Designing a minibinder against a strand-rich face of a YabP/YqfC family protein

The surface covered here is a patch built mostly from strands, with a few loop residues at its margins. It is mixed ground: greasy and aromatic side chains sit beside positively charged and small polar ones. It belongs to a YabP/YqfC family sporulation protein from Bacillota, and the sequence shown may be only one domain of it. The binder is a 93-residue minibinder that covers the patch with helices and a proline-rich loop. Structures and outcomes alike were computed from modelled interfaces, not measured in the laboratory, so whether any of these designs really binds is unknown.

Target sequence: MEFLKEIAKVLGADAAGAFRVQYAVVDGKGGYFQNVKRLVQFSSTEVVLRGRTGAVRVEGENLSLGKYFAGDLVIEGDIARVERVT
Starting design: SKLSKKLVEEVIKAVEKKIKKNPELKKELEPLLEELKENKDNPVQFAFLVFVAASVVTGGNPPKLPLPPPGPSKAQLEAIEKQIKVFLKVLSQ

In the starting model, the binder's third helix lay across the middle of the patch. Its Phe48 touched the target's Leu39 and Tyr68, its Phe51 touched Leu65, Lys67 and Tyr68, and Val44 and Ala47 both reached Phe42. The loop that follows ran alongside target residues 63 to 65, with the binder's Leu67 in contact with several of them. The fourth helix added Ile80, also against Phe42. Polar contacts framed this greasy middle: Asn39 hydrogen-bonded to the target's Arg38, Asn61 to Lys67, and Lys64 formed a salt bridge with Glu76. Each variant below was compared with the baseline, meaning the best design so far, and a replacement was kept only if the variant ranked above it.

The first variant carried Ala47Gly, in the third helix. It is predicted to bind far worse than the baseline, which stayed unchanged. Ala47 had rested against the target's Phe42, and Gly47 had no steady contact with the target. Elsewhere in the model, Gln76 gained a hydrogen bond to the backbone of Phe42, while Asn39 lost its bond to Arg38 and the binder's Leu65 lost its backbone pairing with the target's Leu65. The likely reason is that glycine has no side chain with which to cover an aromatic ring.

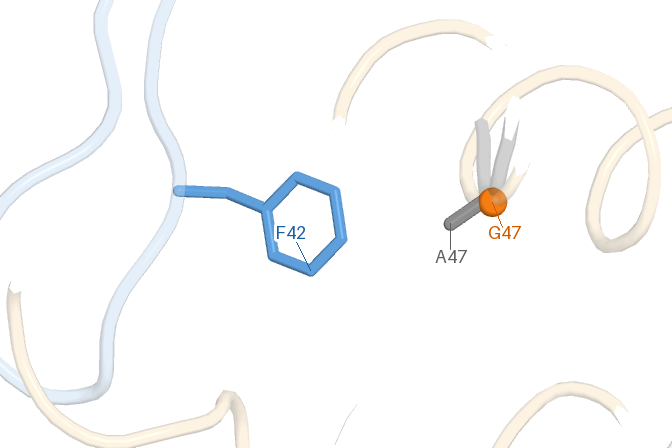
Close-up of Ala47Gly beside the target's Phe42, with the old side chain in gray, the new residue in orange and the target in blue. Throughout, dashed lines are the polar contacts of just the one model drawn; the text goes by what most predictions agree on, which may be fewer bonds.

Ile80Leu, in the fourth helix, tested a swap between two greasy side chains of the same size. By the model, this variant is far less likely to bind, and Ile80 was retained. Both the old and the new side chain touched the target's Phe42, and no other contact was listed as changed. The contacts therefore don't explain the drop. Isoleucine and leucine do branch at different points, so a difference in shape may matter here, but that is only an inference.

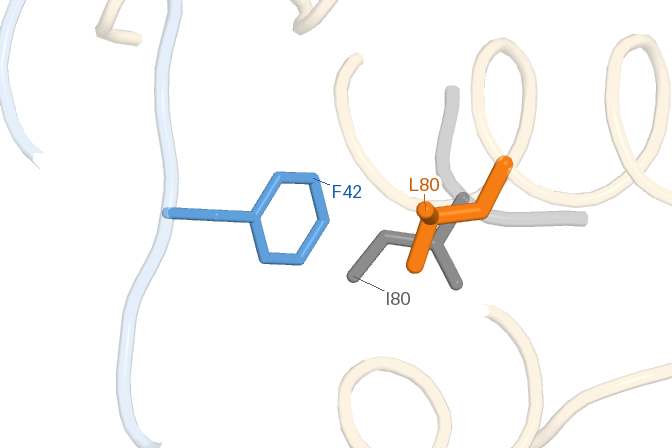
Close-up of Ile80Leu and the target's Phe42.

Leu67Glu placed an acid in the binder's loop. Predicted binding is far weaker, and the baseline was not changed. Leu67 had been one of the busiest residues in the interface, touching the target's Phe42, Ser43, Leu63, Ser64 and Leu65 while its backbone hydrogen-bonded with that of Leu63. The model could not place Glu67 with any confidence, so its new contacts can't be described. A negative charge probably suits this largely greasy stretch poorly.

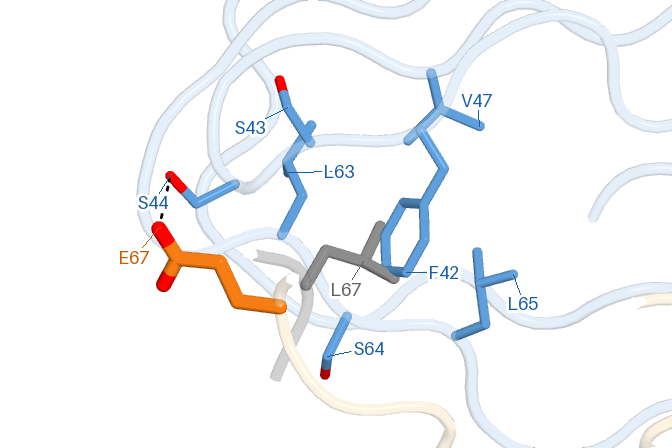
Close-up of Leu67Glu, with target residues including Phe42, Leu63 and Leu65.

Leu67Phe kept the same position greasy but made it larger and aromatic. This variant also ranks far lower than the baseline, so Leu67 remained. On paper the contacts improved: Phe67 held every one that leucine had made, including the backbone pairing with Leu63, and added the target's Leu39 and Val47. Against that, the binder's Ala47 lost its touch on Phe42. One inference is that the bulkier ring crowded its neighbors. More contacts did not mean stronger predicted binding.

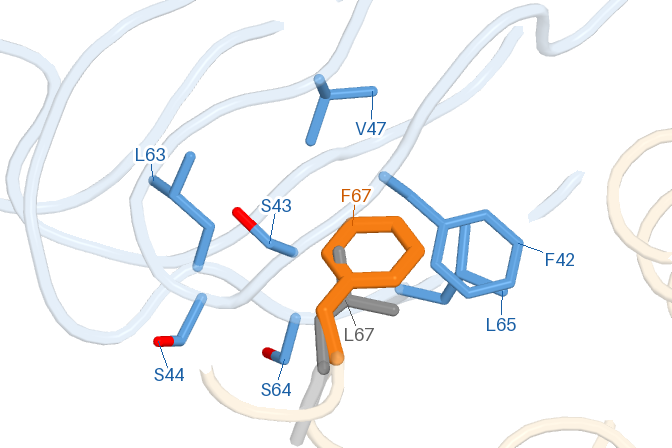
Close-up of Leu67Phe, with target residues including Phe42, Val47, Leu63 and Leu65.

Phe48Glu replaced an aromatic residue in the third helix with an acid. It is predicted to weaken binding by a large margin, and the replacement was dropped. Phe48 had touched the target's Leu39 and Tyr68. Glu48 touched Leu39 and Phe42 and hydrogen-bonded to the backbone of Leu39, but Tyr68 was left without it. Nearby, Glu35 gained a salt bridge with Arg38, while Asn39 and Gln45 lost their contacts with that same arginine and Val44 lost Gln41. The new polar contacts seem not to have made up for the missing aromatic ring.

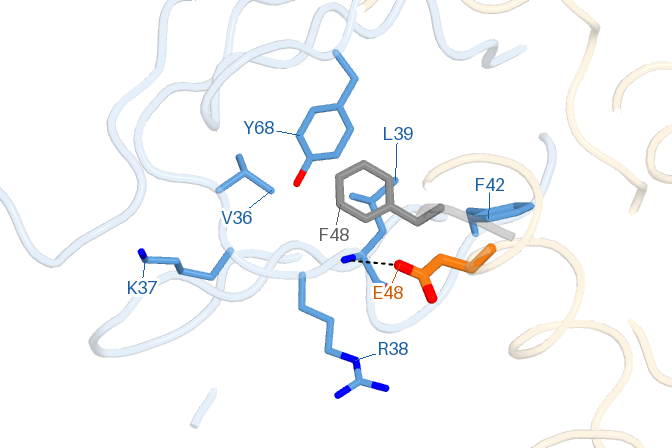
Close-up of Phe48Glu, with target residues including Arg38, Leu39, Phe42 and Tyr68.

Phe51Glu made the same kind of swap one helical turn further along. The variant is predicted to bind far worse, and Phe51 stayed. That phenylalanine had covered the target's Leu65, Lys67 and Tyr68. Glu51 had no reliably modelled position, so it is unclear what it touched. A positively charged lysine close by might look like an invitation to an acid, yet the loss of a large greasy side chain beside Leu65 and Tyr68 probably counted for more.

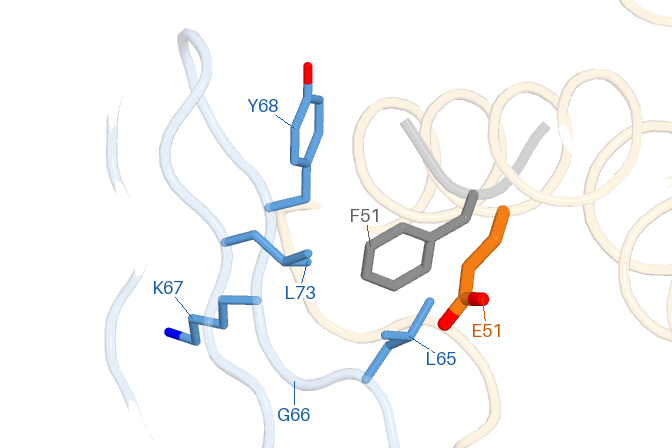
Close-up of Phe51Glu, with target residues including Leu65, Lys67 and Tyr68.

Phe48Gln returned to position 48 with a side chain that is polar but uncharged. Once again the variant ranks far below the baseline, which was left alone. Gln48 reached the target's Leu39 and Phe42 but, like Glu48, not Tyr68. Asn39 lost its hydrogen bond to Arg38, Val44 lost Gln41, and Phe51 lost Lys67. Since glutamine carries no charge, charge alone cannot account for the poor results at this position; the loss of a greasy aromatic side chain fits both variants.

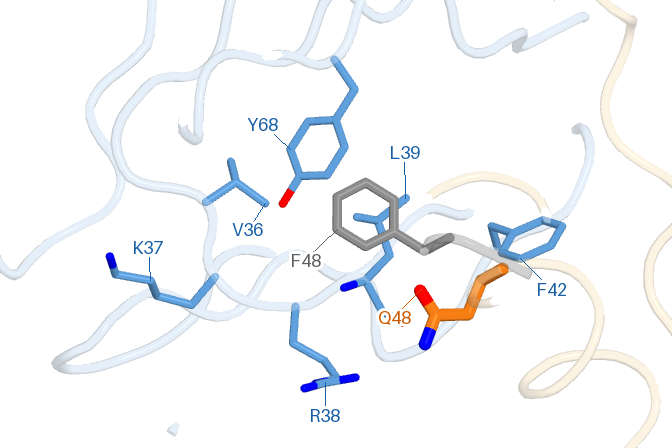
Close-up of Phe48Gln, with target residues including Arg38, Leu39, Phe42 and Tyr68.

Leu65Met exchanged one greasy side chain for a longer, more flexible one in the binder's loop. This variant is predicted to bind better than the baseline, so Met65 was carried forward. Leu65 had contributed only a backbone pairing with the target's own Leu65. Met65 kept that pairing, and its side chain also touched the target's Phe42 and Leu65. The likely gain is extra greasy contact from a side chain long enough to reach both.

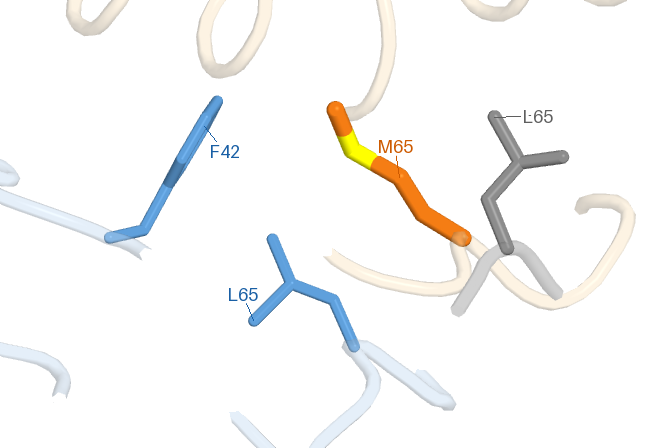
Close-up of Leu65Met, with the target's Phe42 and Leu65.

Pro68Asp, tried on the baseline that now held Met65, put an acid into the proline-rich loop. Predicted binding is far weaker, and Pro68 was kept. The backbone hydrogen bond with the target's Ser44 survived, but the proline's contact with Phe42 did not. In the third helix, Val44 lost Gln41, Ala47 lost Phe42 and Phe51 lost Lys67. A charged aspartate is probably a poor substitute for a greasy proline against an aromatic ring.

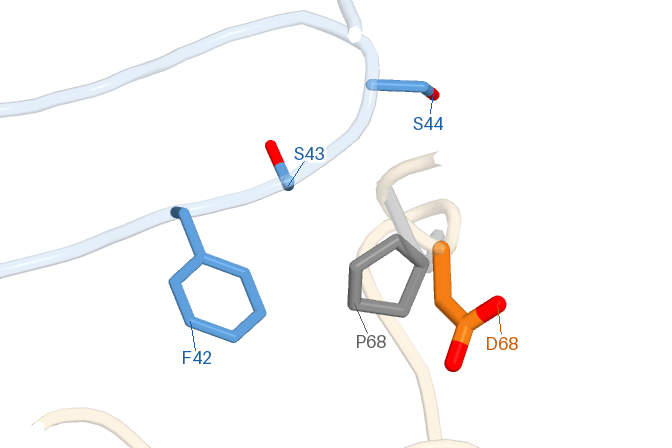
Close-up of Pro68Asp, with the target's Phe42, Ser43 and Ser44.

Ser55Tyr swapped a small residue near the end of the third helix for a large aromatic one. The model rates this variant far less likely to bind, and the baseline kept Ser55. The serine side chain had hydrogen-bonded to the backbone of the target's Tyr68. Tyr55 kept such a bond and added contacts with Lys67, Tyr68 and Phe69, while the binder's Asn61 lost its hydrogen bond to Lys67. Judged by contacts alone, this looks like a gain. The outcome suggests, without proving it, that there is too little room here for so large a side chain.

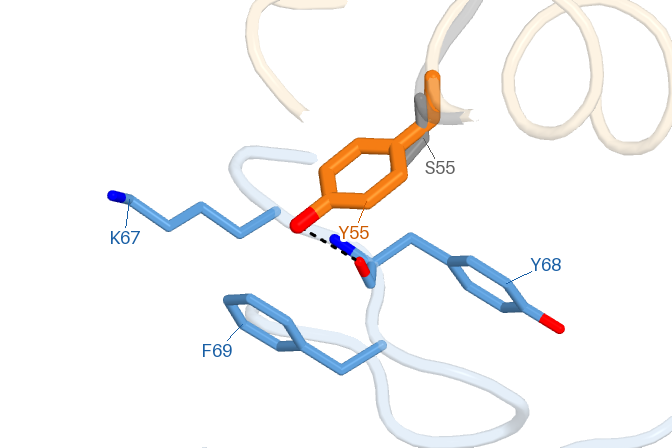
Close-up of Ser55Tyr, with the target's Lys67, Tyr68 and Phe69.

Leu67Arg brought a long, positively charged side chain to the loop position already tried with Glu and Phe. The variant is predicted to bind far worse, and Leu67 stayed in place. As with Glu67, the model gave no trustworthy position for Arg67, so what replaced the leucine's contacts is unknown. Acid and base did equally badly in kind, which suggests that a charge of either sign is unwelcome beside Phe42, Leu63 and Leu65.

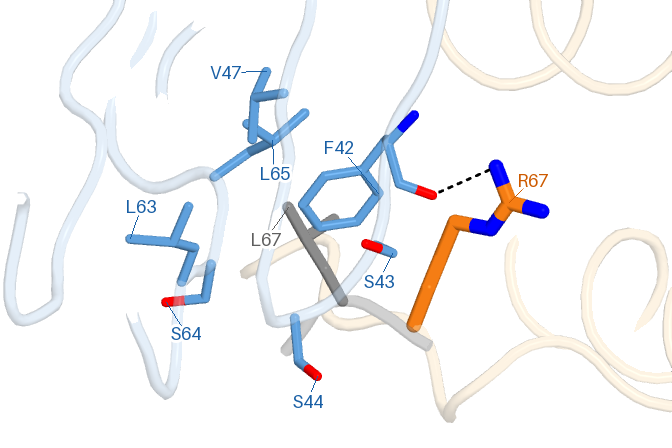
Close-up of Leu67Arg, with target residues including Phe42, Leu63 and Leu65.

Phe51Tyr was a gentler test of position 51, retaining the aromatic ring and adding a hydroxyl group. Predicted binding is weaker, though the drop was smaller than with Glu51, and Phe51 was retained. Tyr51 still touched the target's Leu65 and Tyr68. Its side chain gave up its contact with that of Lys67 but gained a hydrogen bond to the lysine's backbone. The added polar group may fit less well among greasy neighbors, even with a bonding partner.

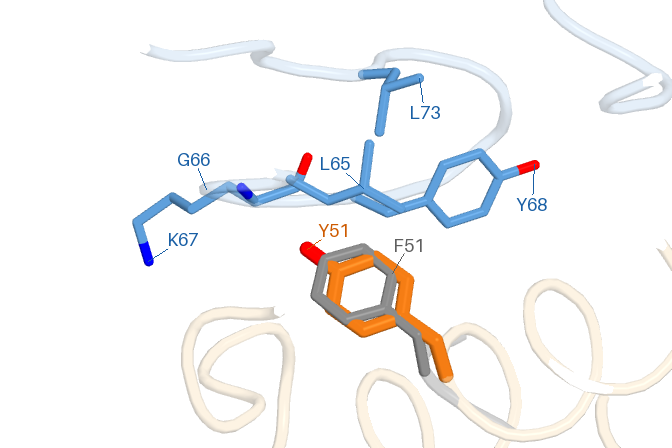
Close-up of Phe51Tyr, with target residues including Leu65, Lys67 and Tyr68.

Ile80Phe tried an aromatic side chain on the fourth helix. The variant is predicted to bind worse, so the baseline kept Ile80. Phe80 still touched the target's Phe42, and Pro70 gained a contact with Thr45, but Ala47 lost its own contact with Phe42. The larger ring may have disturbed that neighbor. Leucine had fared badly here too without any such loss, so the contacts offer no single explanation for this position.

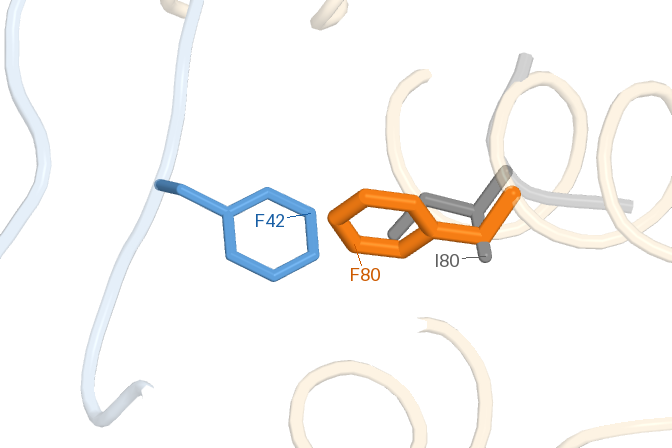
Close-up of Ile80Phe and the target's Phe42.

Gln76Met, also on the fourth helix, replaced a polar side chain with a greasy one of similar length. This variant ranks higher than the baseline, and Met76 was carried forward alongside Met65. Gln76 had only grazed the target's Phe42, and Met76 made light contact with both Phe42 and Ser43. Elsewhere, Phe48 gained Leu73 and Pro70 gained Thr45. Methionine's greasy character probably suits the edge of an aromatic ring better than glutamine's polar end.

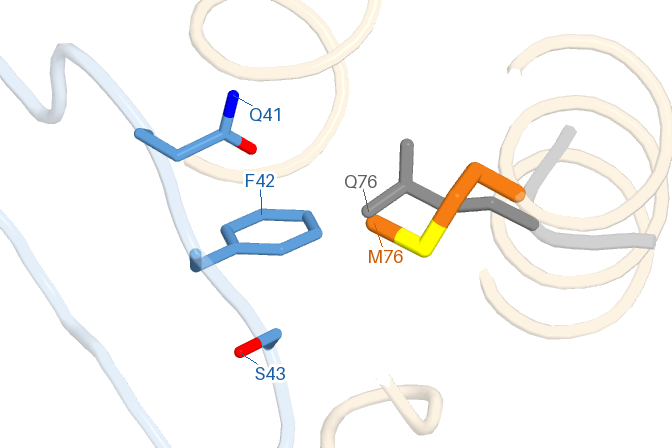
Close-up of Gln76Met, with the target's Gln41, Phe42 and Ser43.

Phe48Lys tested a positive charge at position 48, where the baseline's phenylalanine now touched the target's Leu39, Tyr68 and Leu73. It is predicted to weaken binding greatly, and Phe48 was kept. Lys48 touched Leu39 and Phe42, but lost Tyr68 and Leu73 and sat close to Arg38, which has the same charge. Asn39 lost its bond to Arg38, and Val44 lost Leu39 and Gln41. Repulsion between like charges may have added to the cost of losing the aromatic ring.

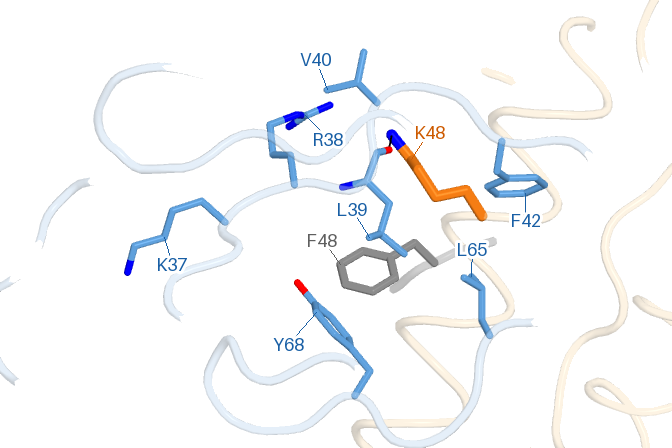
Close-up of Phe48Lys, with target residues including Arg38, Leu39, Phe42 and Tyr68.

Ala53Ser changed a small residue in the third helix to a slightly larger polar one. Predicted binding is about the same, and the baseline kept Ala53. Neither side chain had a steady contact with the target, which fits the lack of any clear effect.

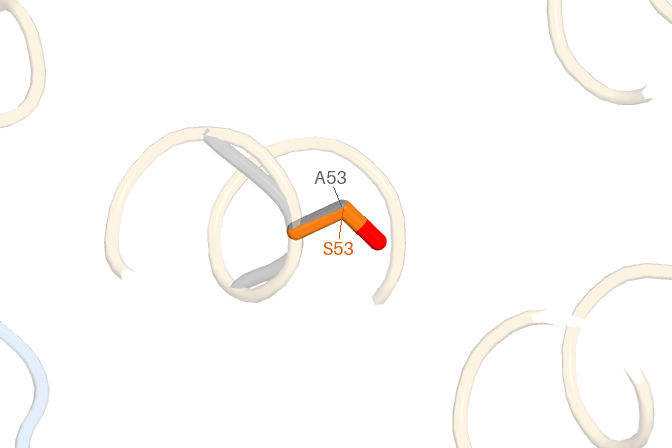
Close-up of Ala53Ser, where no target residue lies close enough to be drawn.

The best design overall therefore combined Leu65Met + Gln76Met, and it is predicted to bind far better than the starting design. Each replacement ranked higher when it was added, though Gln76Met was tried only with Met65 already present.

Final design: SKLSKKLVEEVIKAVEKKIKKNPELKKELEPLLEELKENKDNPVQFAFLVFVAASVVTGGNPPKMPLPPPGPSKAMLEAIEKQIKVFLKVLSQ

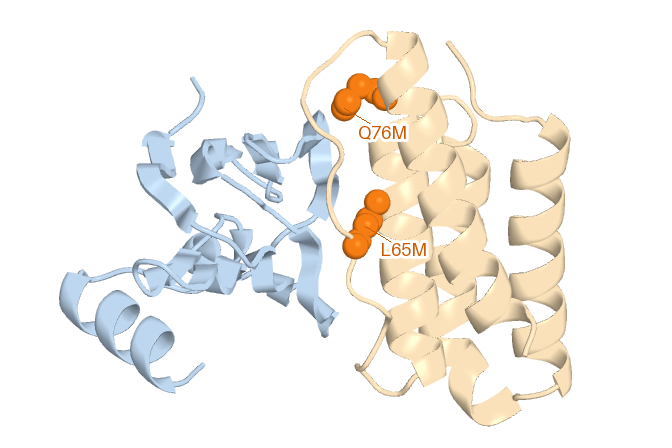
The whole final complex, with the target in pale blue, the binder in pale orange and the side chains that differ from the start as orange spheres.

What this target seems to want, as far as the predictions go, is a greasy binder core matched closely to its shape. The target's Phe42 is the hub, touched in the final model by the binder's Val44, Ala47, Met65, Leu67, Pro68 and Ile80, with Met76 at its edge. The predictions favor keeping a small side chain rather than none at position 47, isoleucine at 80, and proline rather than an acid at 68. Methionine is favored over leucine at 65 and over glutamine at 76.

Around the target's Leu39, Leu65 and Tyr68, the predictions favor phenylalanine at binder positions 48 and 51. Every polar or charged replacement tried at 48 did far worse; at 51, tyrosine was less harmful than glutamate but still a step down. Position 67 favors leucine, since both charges and a larger aromatic ring were strongly disfavored. Position 55 favors a small serine over tyrosine, while position 53 appears tolerant of a small change.

The polar rim, with Asn39 near the target's Arg38, Asn61 near Lys67 and Lys64 near Glu76, was never altered directly, so its importance remains open. The clearest things to avoid are charges in the greasy middle and bulk added simply to gain contacts: Phe67 and Tyr55 both touched more of the target, yet both were predicted to bind far worse.